Designing a Minibinder for Anthranilate Synthase

The binder covers a patch of anthranilate synthase where short helices, loops and strands bring basic and hydrophobic side chains together. It is a 90-residue minibinder that meets this surface with its third and fourth helices. Structures and binding changes here all come from computer predictions, not laboratory measurements.

Target sequence: MILIIDLCRKPDSLSKTEFVNPVAEIVDSCGVIFKIMHYKEISCEDINKADGAILCGTALKDNEFLNDIKLFDWIKTINIPVMGVCAGIQVISGVFGGKVVKDKKIGMTKVSCVADDPVISKKEEFEAYELHNYSVTVPDCFIEIARSDDGIQAIKHKEKSVYGVVFHPEVRNEWVLKNFIISLI

Starting binder: QIEAFKEFLKKLKGMSFLDQLDALEELVNKNFSPEIVDDASDILEDLREVAESEDEEEQDDRLSRLISKIFGSKIDPDELKQLKKDIREQ

The predicted pose of the binder on its target:
């Protein structure tokens, strides 16, 4: 069971249809059982039942989840794979001691993979969709695995299957999410 | 509310994308609760930010999705499909 985590400030929001539902559609297309939950409603029992988790993005002005980073401390202690998408990378970086930094990007960006990785690996440069006001520093326990001319685009924990991407693979580059899900089998 | 929405659809024809967003925001402010107005504001602001960089088809698709979600249960699916087409032809 894949836990798809809604980071939008309001449960069942209009934003959910733009940032959460497309991720769920991709997970469903892989034939995997999933559950969508708002981040404030997740219990320890929900986490213990999950085989993997995806933290979804939010609208540009919605950074309310940043006030609640401690609710995500479980990412440090569990051994299931986790992927953070956009707002989700901000959560992951914050949990592991990184910082959220001002960096506004809207639109298509060229991204290159800069490390070997079984999930986020593409031979050629690819275009990715960015929609964010913030990026992150790379925590000491993470490495940069993809970048653009302007900075980091993906990070991975050195020892855990914990990933973060700055771009939105649910808009373009669905292979990122599909590879992550396939890696759970 | 459905009659106001149908009048709104007729007004969209011939407007720029930003003018369509202004019109939709005005409609939502006048006809919906403050909670729905606040909820919609996140997506409306995103759409204004992306307006310069998107082609008309993507703009129409994003606007149509927002309209569908705000008015969903009150709008026939065939009318939503026609709205998307009408917006694209502008």
């Amino acid at each position: 069971m894949i836990l798809i985590i809604d980071l939008c400030r309001k449960p069942d929001s209009l934003s959910k249809t733009e940032f959460v539902n497309p991720v769920a559609e991709i997970v469903d297309s892989c034939g995997v059982i999933f559950k969508i939950m708002h981040y404030k409603e997740i219990s320890c029992e929900d986490i213990n039942k999950a085989d993997g988790a995806i933290l979804c993005g939010t609208a540009l002005k919605d950074n309310e989840f940043l006030n609640d980073i401690k609710l995500f401390d479980w990412i440090k202690t569990i051994n299931i794979p986790v992927m953070g998408v956009c707002a989700g990378i901000q959560v992951i970086s914050g949990v592991f001691g990184g910082k959220v930094v001002k960096d506004k990007k809207i639109g298509m960006t060229k991204v290159s993979c800069v490390a070997d990785d079984p999930v986020i690996s593409k031979k050629e440069e690819f275009e990715a969709y960015e929609l964010h006001n913030y990026s992150v520093t790379v925590p000491d326990c993470f490495i940069e695995i993809a970048r653009s001319d302007d900075g980091i685009q993906a990070i991975k924990h050195k020892e855990k299957s914990v990933y973060g991407v700055v771009f939105h693979p649910e808009v373009r580059n669905e292979w990122v999410l599909k590879n992550f899900i396939i890696s759970l089998i | 509310q459905i009659e106001a929405f149908k009048e709104f659809l007729k007004k969209l024809k011939g407007m720029s994308f930003l003018d369509q967003l202004d019109a939709l925001e005005e409609l939502v402010n006048k006809n919906f609760s403050p909670e729905i107005v606040d909820d919609a504001s996140d997506i409306l602001e995103d759409l204004r930010e992306v307006a310069e960089s998107e082609d008309e088809e993507e703009q129409d698709d994003r606007l149509s999705r927002l309209i569908s979600k705000i008015f969903g249960s009150k709008i026939d699916p065939d009318e939503l499909k026609q709205l998307k087409k009408d917006i694209r032809e502008q």

Each design makes one swap in the reference, the best binder so far, which is initially the starting sequence.

1. Problem: Should we worry that E54L harms predicted binding? Solution: No, it is predicted to improve it. This loop position only grazes target Y129, as either glutamate or leucine. Nearby, binder D46 and V50 gain packing on target L131, and V50 shifts from target I106 to Y129, while binder E49 loses its salt bridge to target K104. Leucine may suit this hydrophobic neighbourhood better, though its own contacts do not explain the gain. E54L joins the reference.

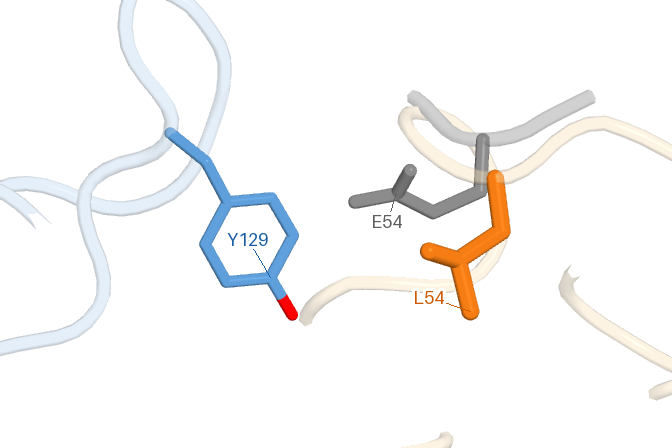
E54L near target Y129, with the old binder laid onto the new pose, the old side chain gray, the new one orange and target residues blue. Here and below, any dashes link polar atoms that lie close in one sampled model; the discussion ignores those that don't recur across predictions.

2. Problem: Is the D46F design predicted to bind more tightly than the reference? Solution: No, predicted binding is far weaker. In helix 3, D46 packs against target A59, L60 and L131 and hydrogen-bonds to the L60 backbone. Phenylalanine is bulkier and cannot make that bond with its side chain. The design has no reliable pose, so its contacts are unknown.

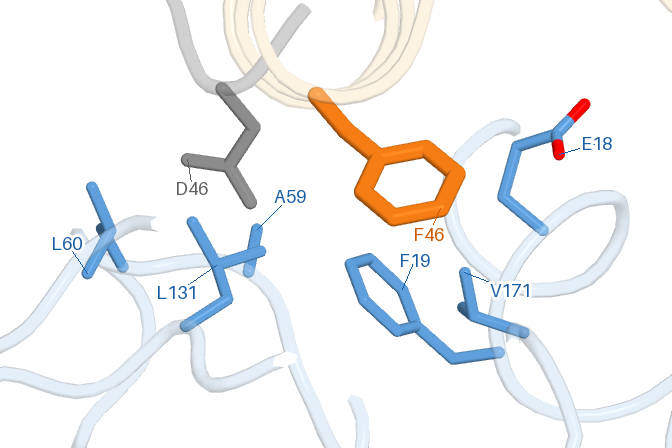
D46F with target E18, F19, A59, L60 and L131.

3. Problem: Following D42L, how does predicted binding compare with the reference? Solution: It is comparable. D42, in helix 3, forms salt bridges with target R9 and K61 but sits near the like-charged target D62. Leucine simply packs on R9 and K61, and binder E35 and D38 lose some polar contacts. New packing and relief of repulsion may offset the losses. The reference keeps D42.

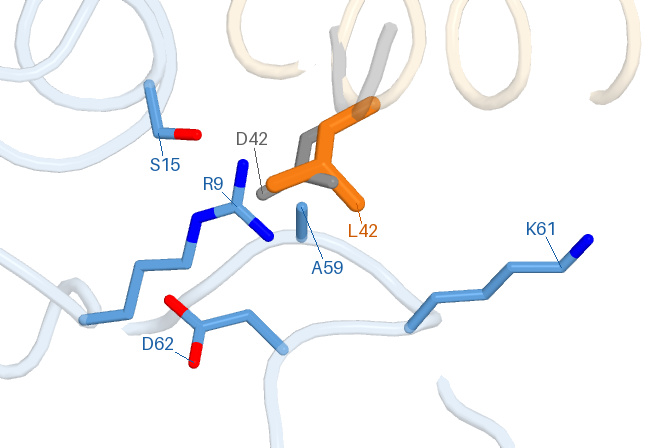
D42L with target R9, A59, K61 and D62.

4. Problem: Is the D46L design a worse binder in the prediction? Solution: Yes, far worse, and its placement is uncertain. Leucine is closer to aspartate in size than phenylalanine is, but it too lacks an acceptor for the backbone of target L60. Hydrophobic packing alone seems insufficient here.

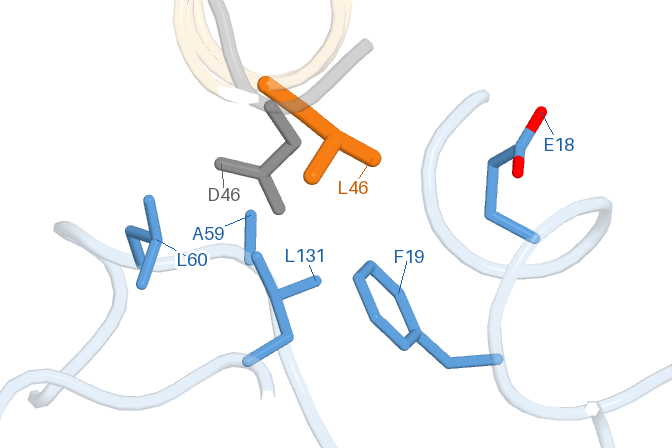
D46L with target F19, A59, L60 and L131.

5. Problem: Might A40L damage predicted binding? Solution: No, it seems to leave it alone. The helix 3 alanine only brushes target L14, whereas leucine packs against it. This added hydrophobic contact brings no clear benefit, so the reference keeps A40.

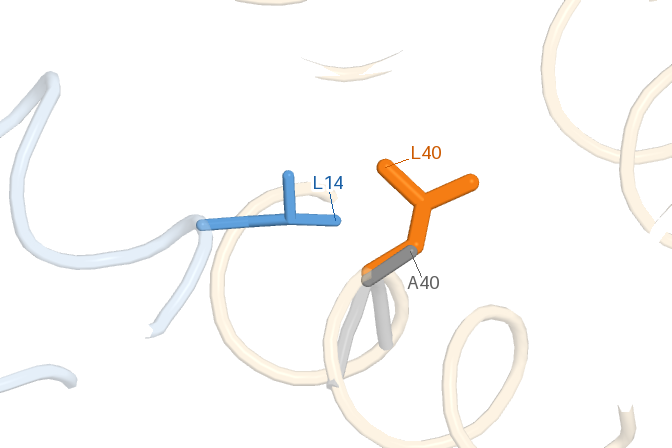
A40L beside target L14.

6. Problem: Does I43L give tighter predicted binding? Solution: Yes, it is predicted to bind more tightly. Both side chains reach from helix 3 to pack on target L14, S15 and E18. Binder E49 regains its salt bridge to target K104 and V50 returns to target I106, while binder E45 loses its salt bridge to target K61. Leucine branches farther from the backbone and favors helices more, which may seat this helix better. I43L joins E54L in the reference.

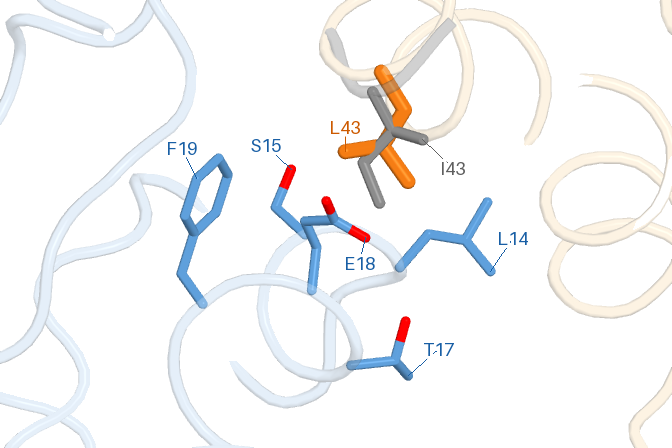
I43L with target L14, S15 and E18.

7. Problem: How does the binder fare in the prediction after E58I? Solution: It does far worse than the reference. E58, in helix 4, has no consistent target contact. Isoleucine packs on target Y129 and R172, and binder R65 gains a salt bridge to target E18. These gains do not explain the drop, though losing an acid near R172 may matter.

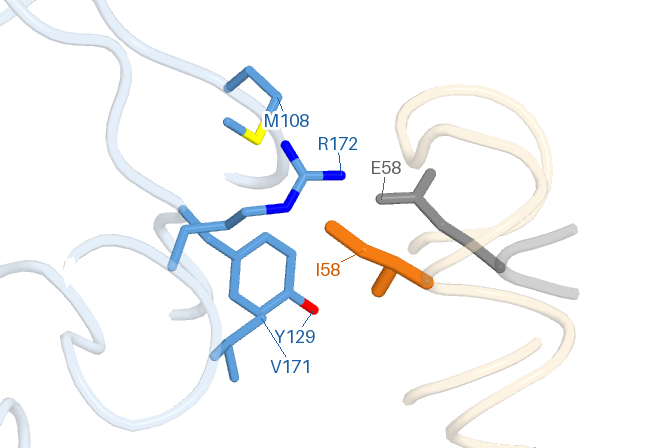
E58I with target Y129 and R172, the old binder laid onto the new pose.

8. Problem: Is the K69V design expected to bind less well than the reference? Solution: Yes, predicted binding is weaker. K69, in helix 4, packs on target T17 and forms a salt bridge with target E18. Valine packs on T17 and L14 but cannot pair with the acid. Losing that pairing plausibly contributes, although contacts also shift elsewhere.

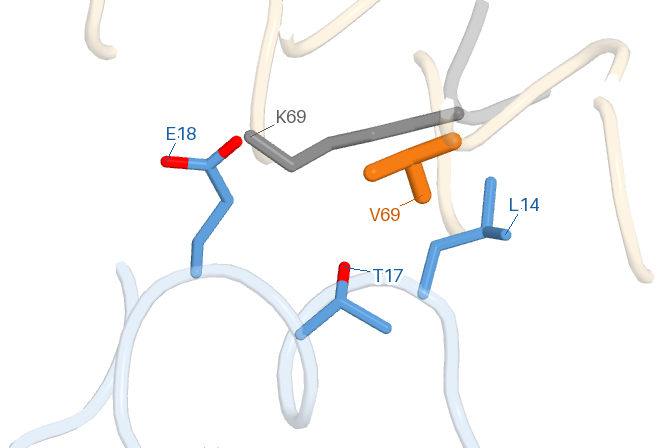
K69V with target L14, T17 and E18.

9. Problem: Is D42W a threat to predicted binding? Solution: Yes, it is predicted to weaken it greatly. Tryptophan packs on target R9, K61 and D62, giving up aspartate's salt bridges, and the polar contacts of binder E35, D38 and D39 rearrange. Leucine gave up the same bridges without penalty, so the ring's bulk is the likelier cause.

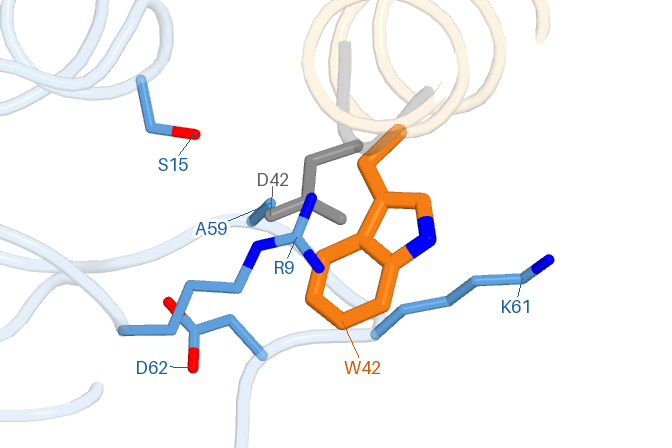
D42W with target R9, K61 and D62.

10. Problem: Should S41W be expected to tighten binding? Solution: No, predicted binding is weaker. The helix 3 serine hydrogen-bonds to target K61. Tryptophan packs on that lysine instead, and binder D42 loses both its packing and its salt bridge there. The ring seems to disturb the polar arrangement around K61.

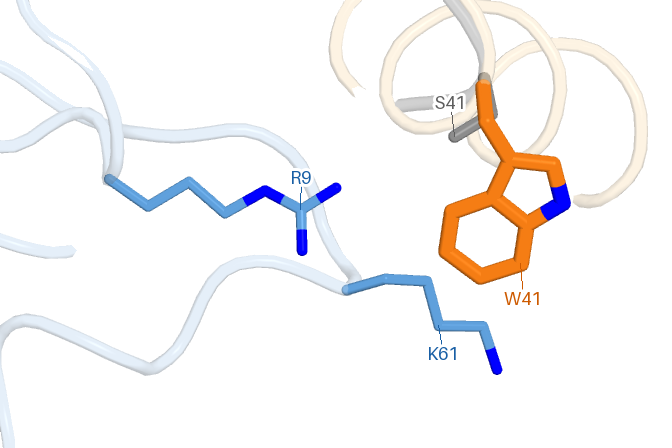
S41W with target R9 and K61.

11. Problem: With V50A, how does modelled binding compare with the reference? Solution: It is worse. V50, in helix 3, packs on target I106, while alanine scarcely reaches I106 or Y129. Binder S53 and R62 gain contacts with target I106 and Y129 respectively, but these apparently cannot replace valine's hydrophobic packing.

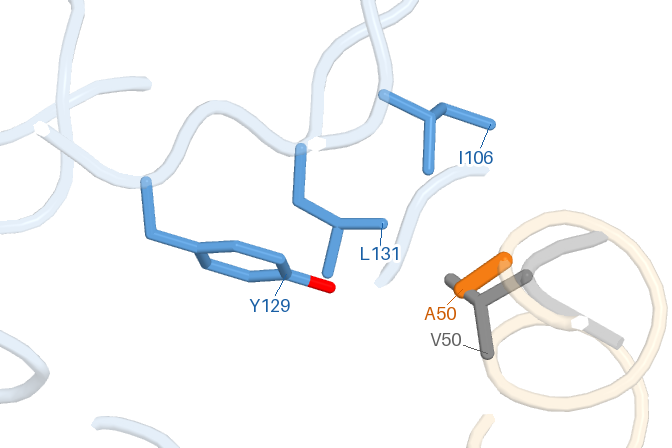
V50A with target I106, Y129 and L131.

12. Problem: Is the D46E design predicted to be the poorer binder? Solution: Yes, by a wide margin, and no dependable pose emerges. Glutamate keeps the charge but adds a carbon. Charge alone is therefore not enough, and aspartate's shorter reach probably matters for bonding to the backbone of target L60.

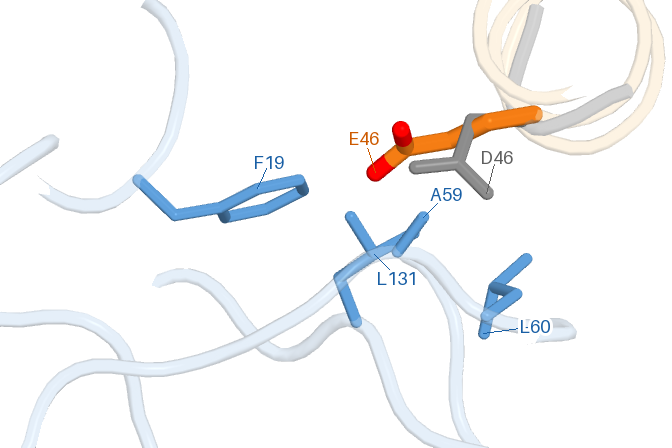
D46E with target F19, A59, L60 and L131.

13. Problem: Could E49Q hurt predicted binding? Solution: Yes, it is predicted to worsen. Glutamine preserves this helix 3 position's packing on target L60 and I106, but the salt bridge to target K104 becomes a neutral hydrogen bond. Some contacts shift elsewhere too, yet the result suggests that the negative charge is useful.

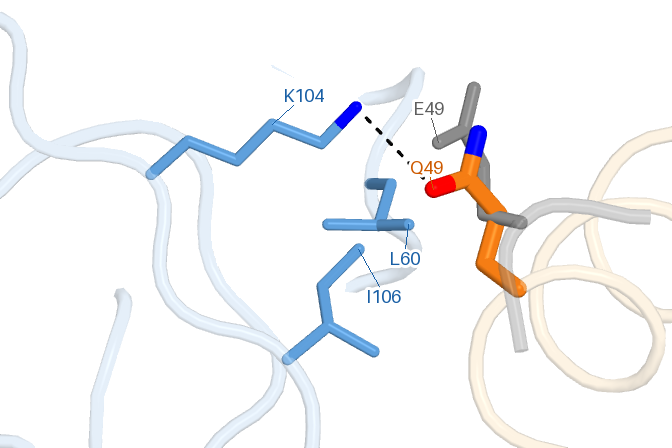
E49Q with target L60, K104 and I106.

14. Problem: Does the E35F design hold the target more tightly in the model? Solution: No, predicted binding is much weaker. E35, in helix 3, makes a backbone hydrogen bond to target K10, whereas phenylalanine only packs on it. That bond also vanishes with the harmless D42L, so replacing an acid with a ring beside this basic loop may be the greater cost.

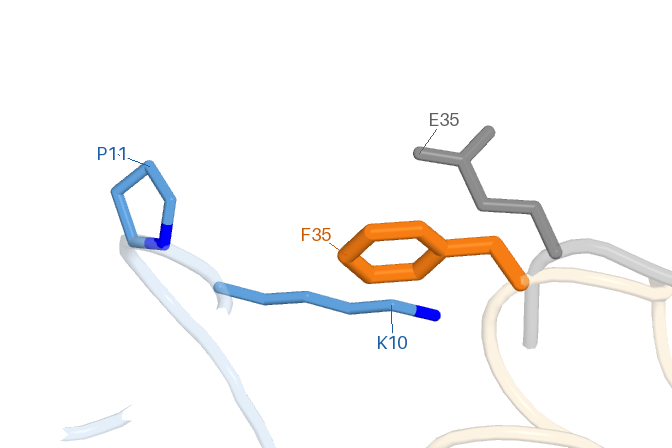
E35F with target K10 and P11.

15. Problem: Following D46M, where does predicted binding stand? Solution: It falls far below the reference. Methionine packs on target E18, F19 and L131, abandoning A59, L60 and the backbone hydrogen bond. Binder E35 and D38 also lose backbone bonds to the target. As with the other swaps here, the likely loss is a short, precisely placed acceptor.

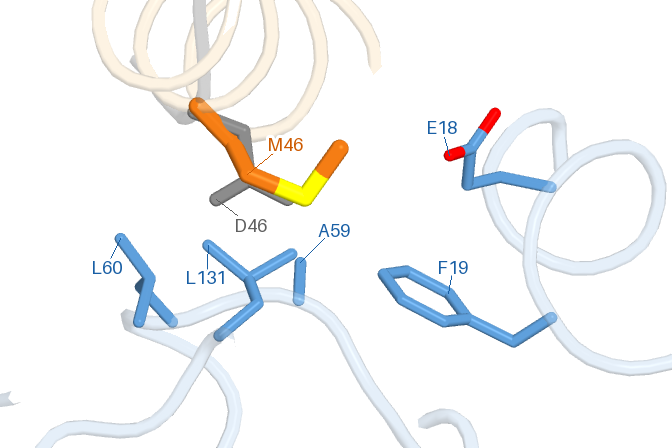
D46M with target E18, F19, A59, L60 and L131.

16. Problem: Is the K69R design worse than the reference in predicted binding? Solution: Yes, it is worse. Arginine keeps the positive charge and the packing on target T17 but, like valine, makes no salt bridge to target E18. Lysine's geometry seems better suited to that pairing.

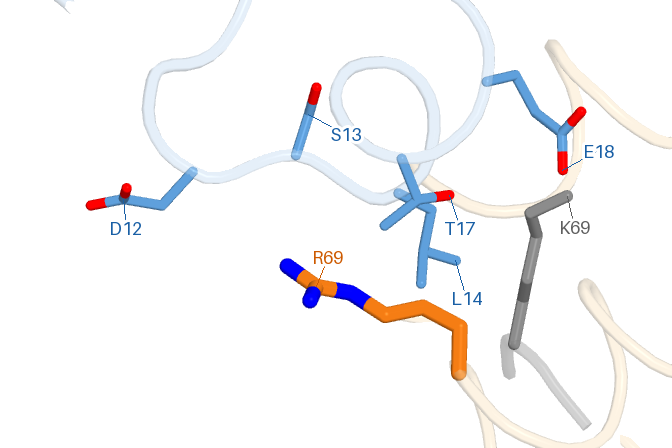
K69R with target L14, T17 and E18.

The best design is I43L+E54L, predicted to bind far better than the starting binder, with a confidently modelled interface.

Final binder: QIEAFKEFLKKLKGMSFLDQLDALEELVNKNFSPEIVDDASDLLEDLREVAESLDEEEQDDRLSRLISKIFGSKIDPDELKQLKKDIREQ

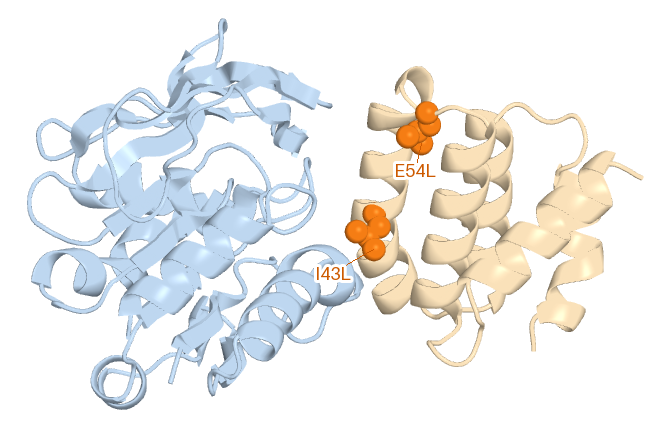
The final complex, with the target pale blue, the binder pale orange and the I43L and E54L side chains as orange spheres.

For this target, the predictions favor an acidic face on helix 3, built around binder D46 and its hydrogen bond to the target L60 backbone. They favor binder E35 beside target K10, a small polar S41 at target K61, and a charged E49 at target K104. Binder D38 and D39 also engage the target around R9 to L14, though neither was varied. In helix 4, binder K69 is preferred opposite target E18.

The favored hydrophobic residues are moderate in size: binder L43 against target L14, S15 and E18, binder V50 against target I106, and binder L54 near target Y129. Leucine is tolerated at binder positions 40 and 42 without gain. The predictions argue against replacing binder D46, even with glutamate, and against aromatic rings at binder positions 35, 41 and 42, isoleucine at 58, or shrinking V50.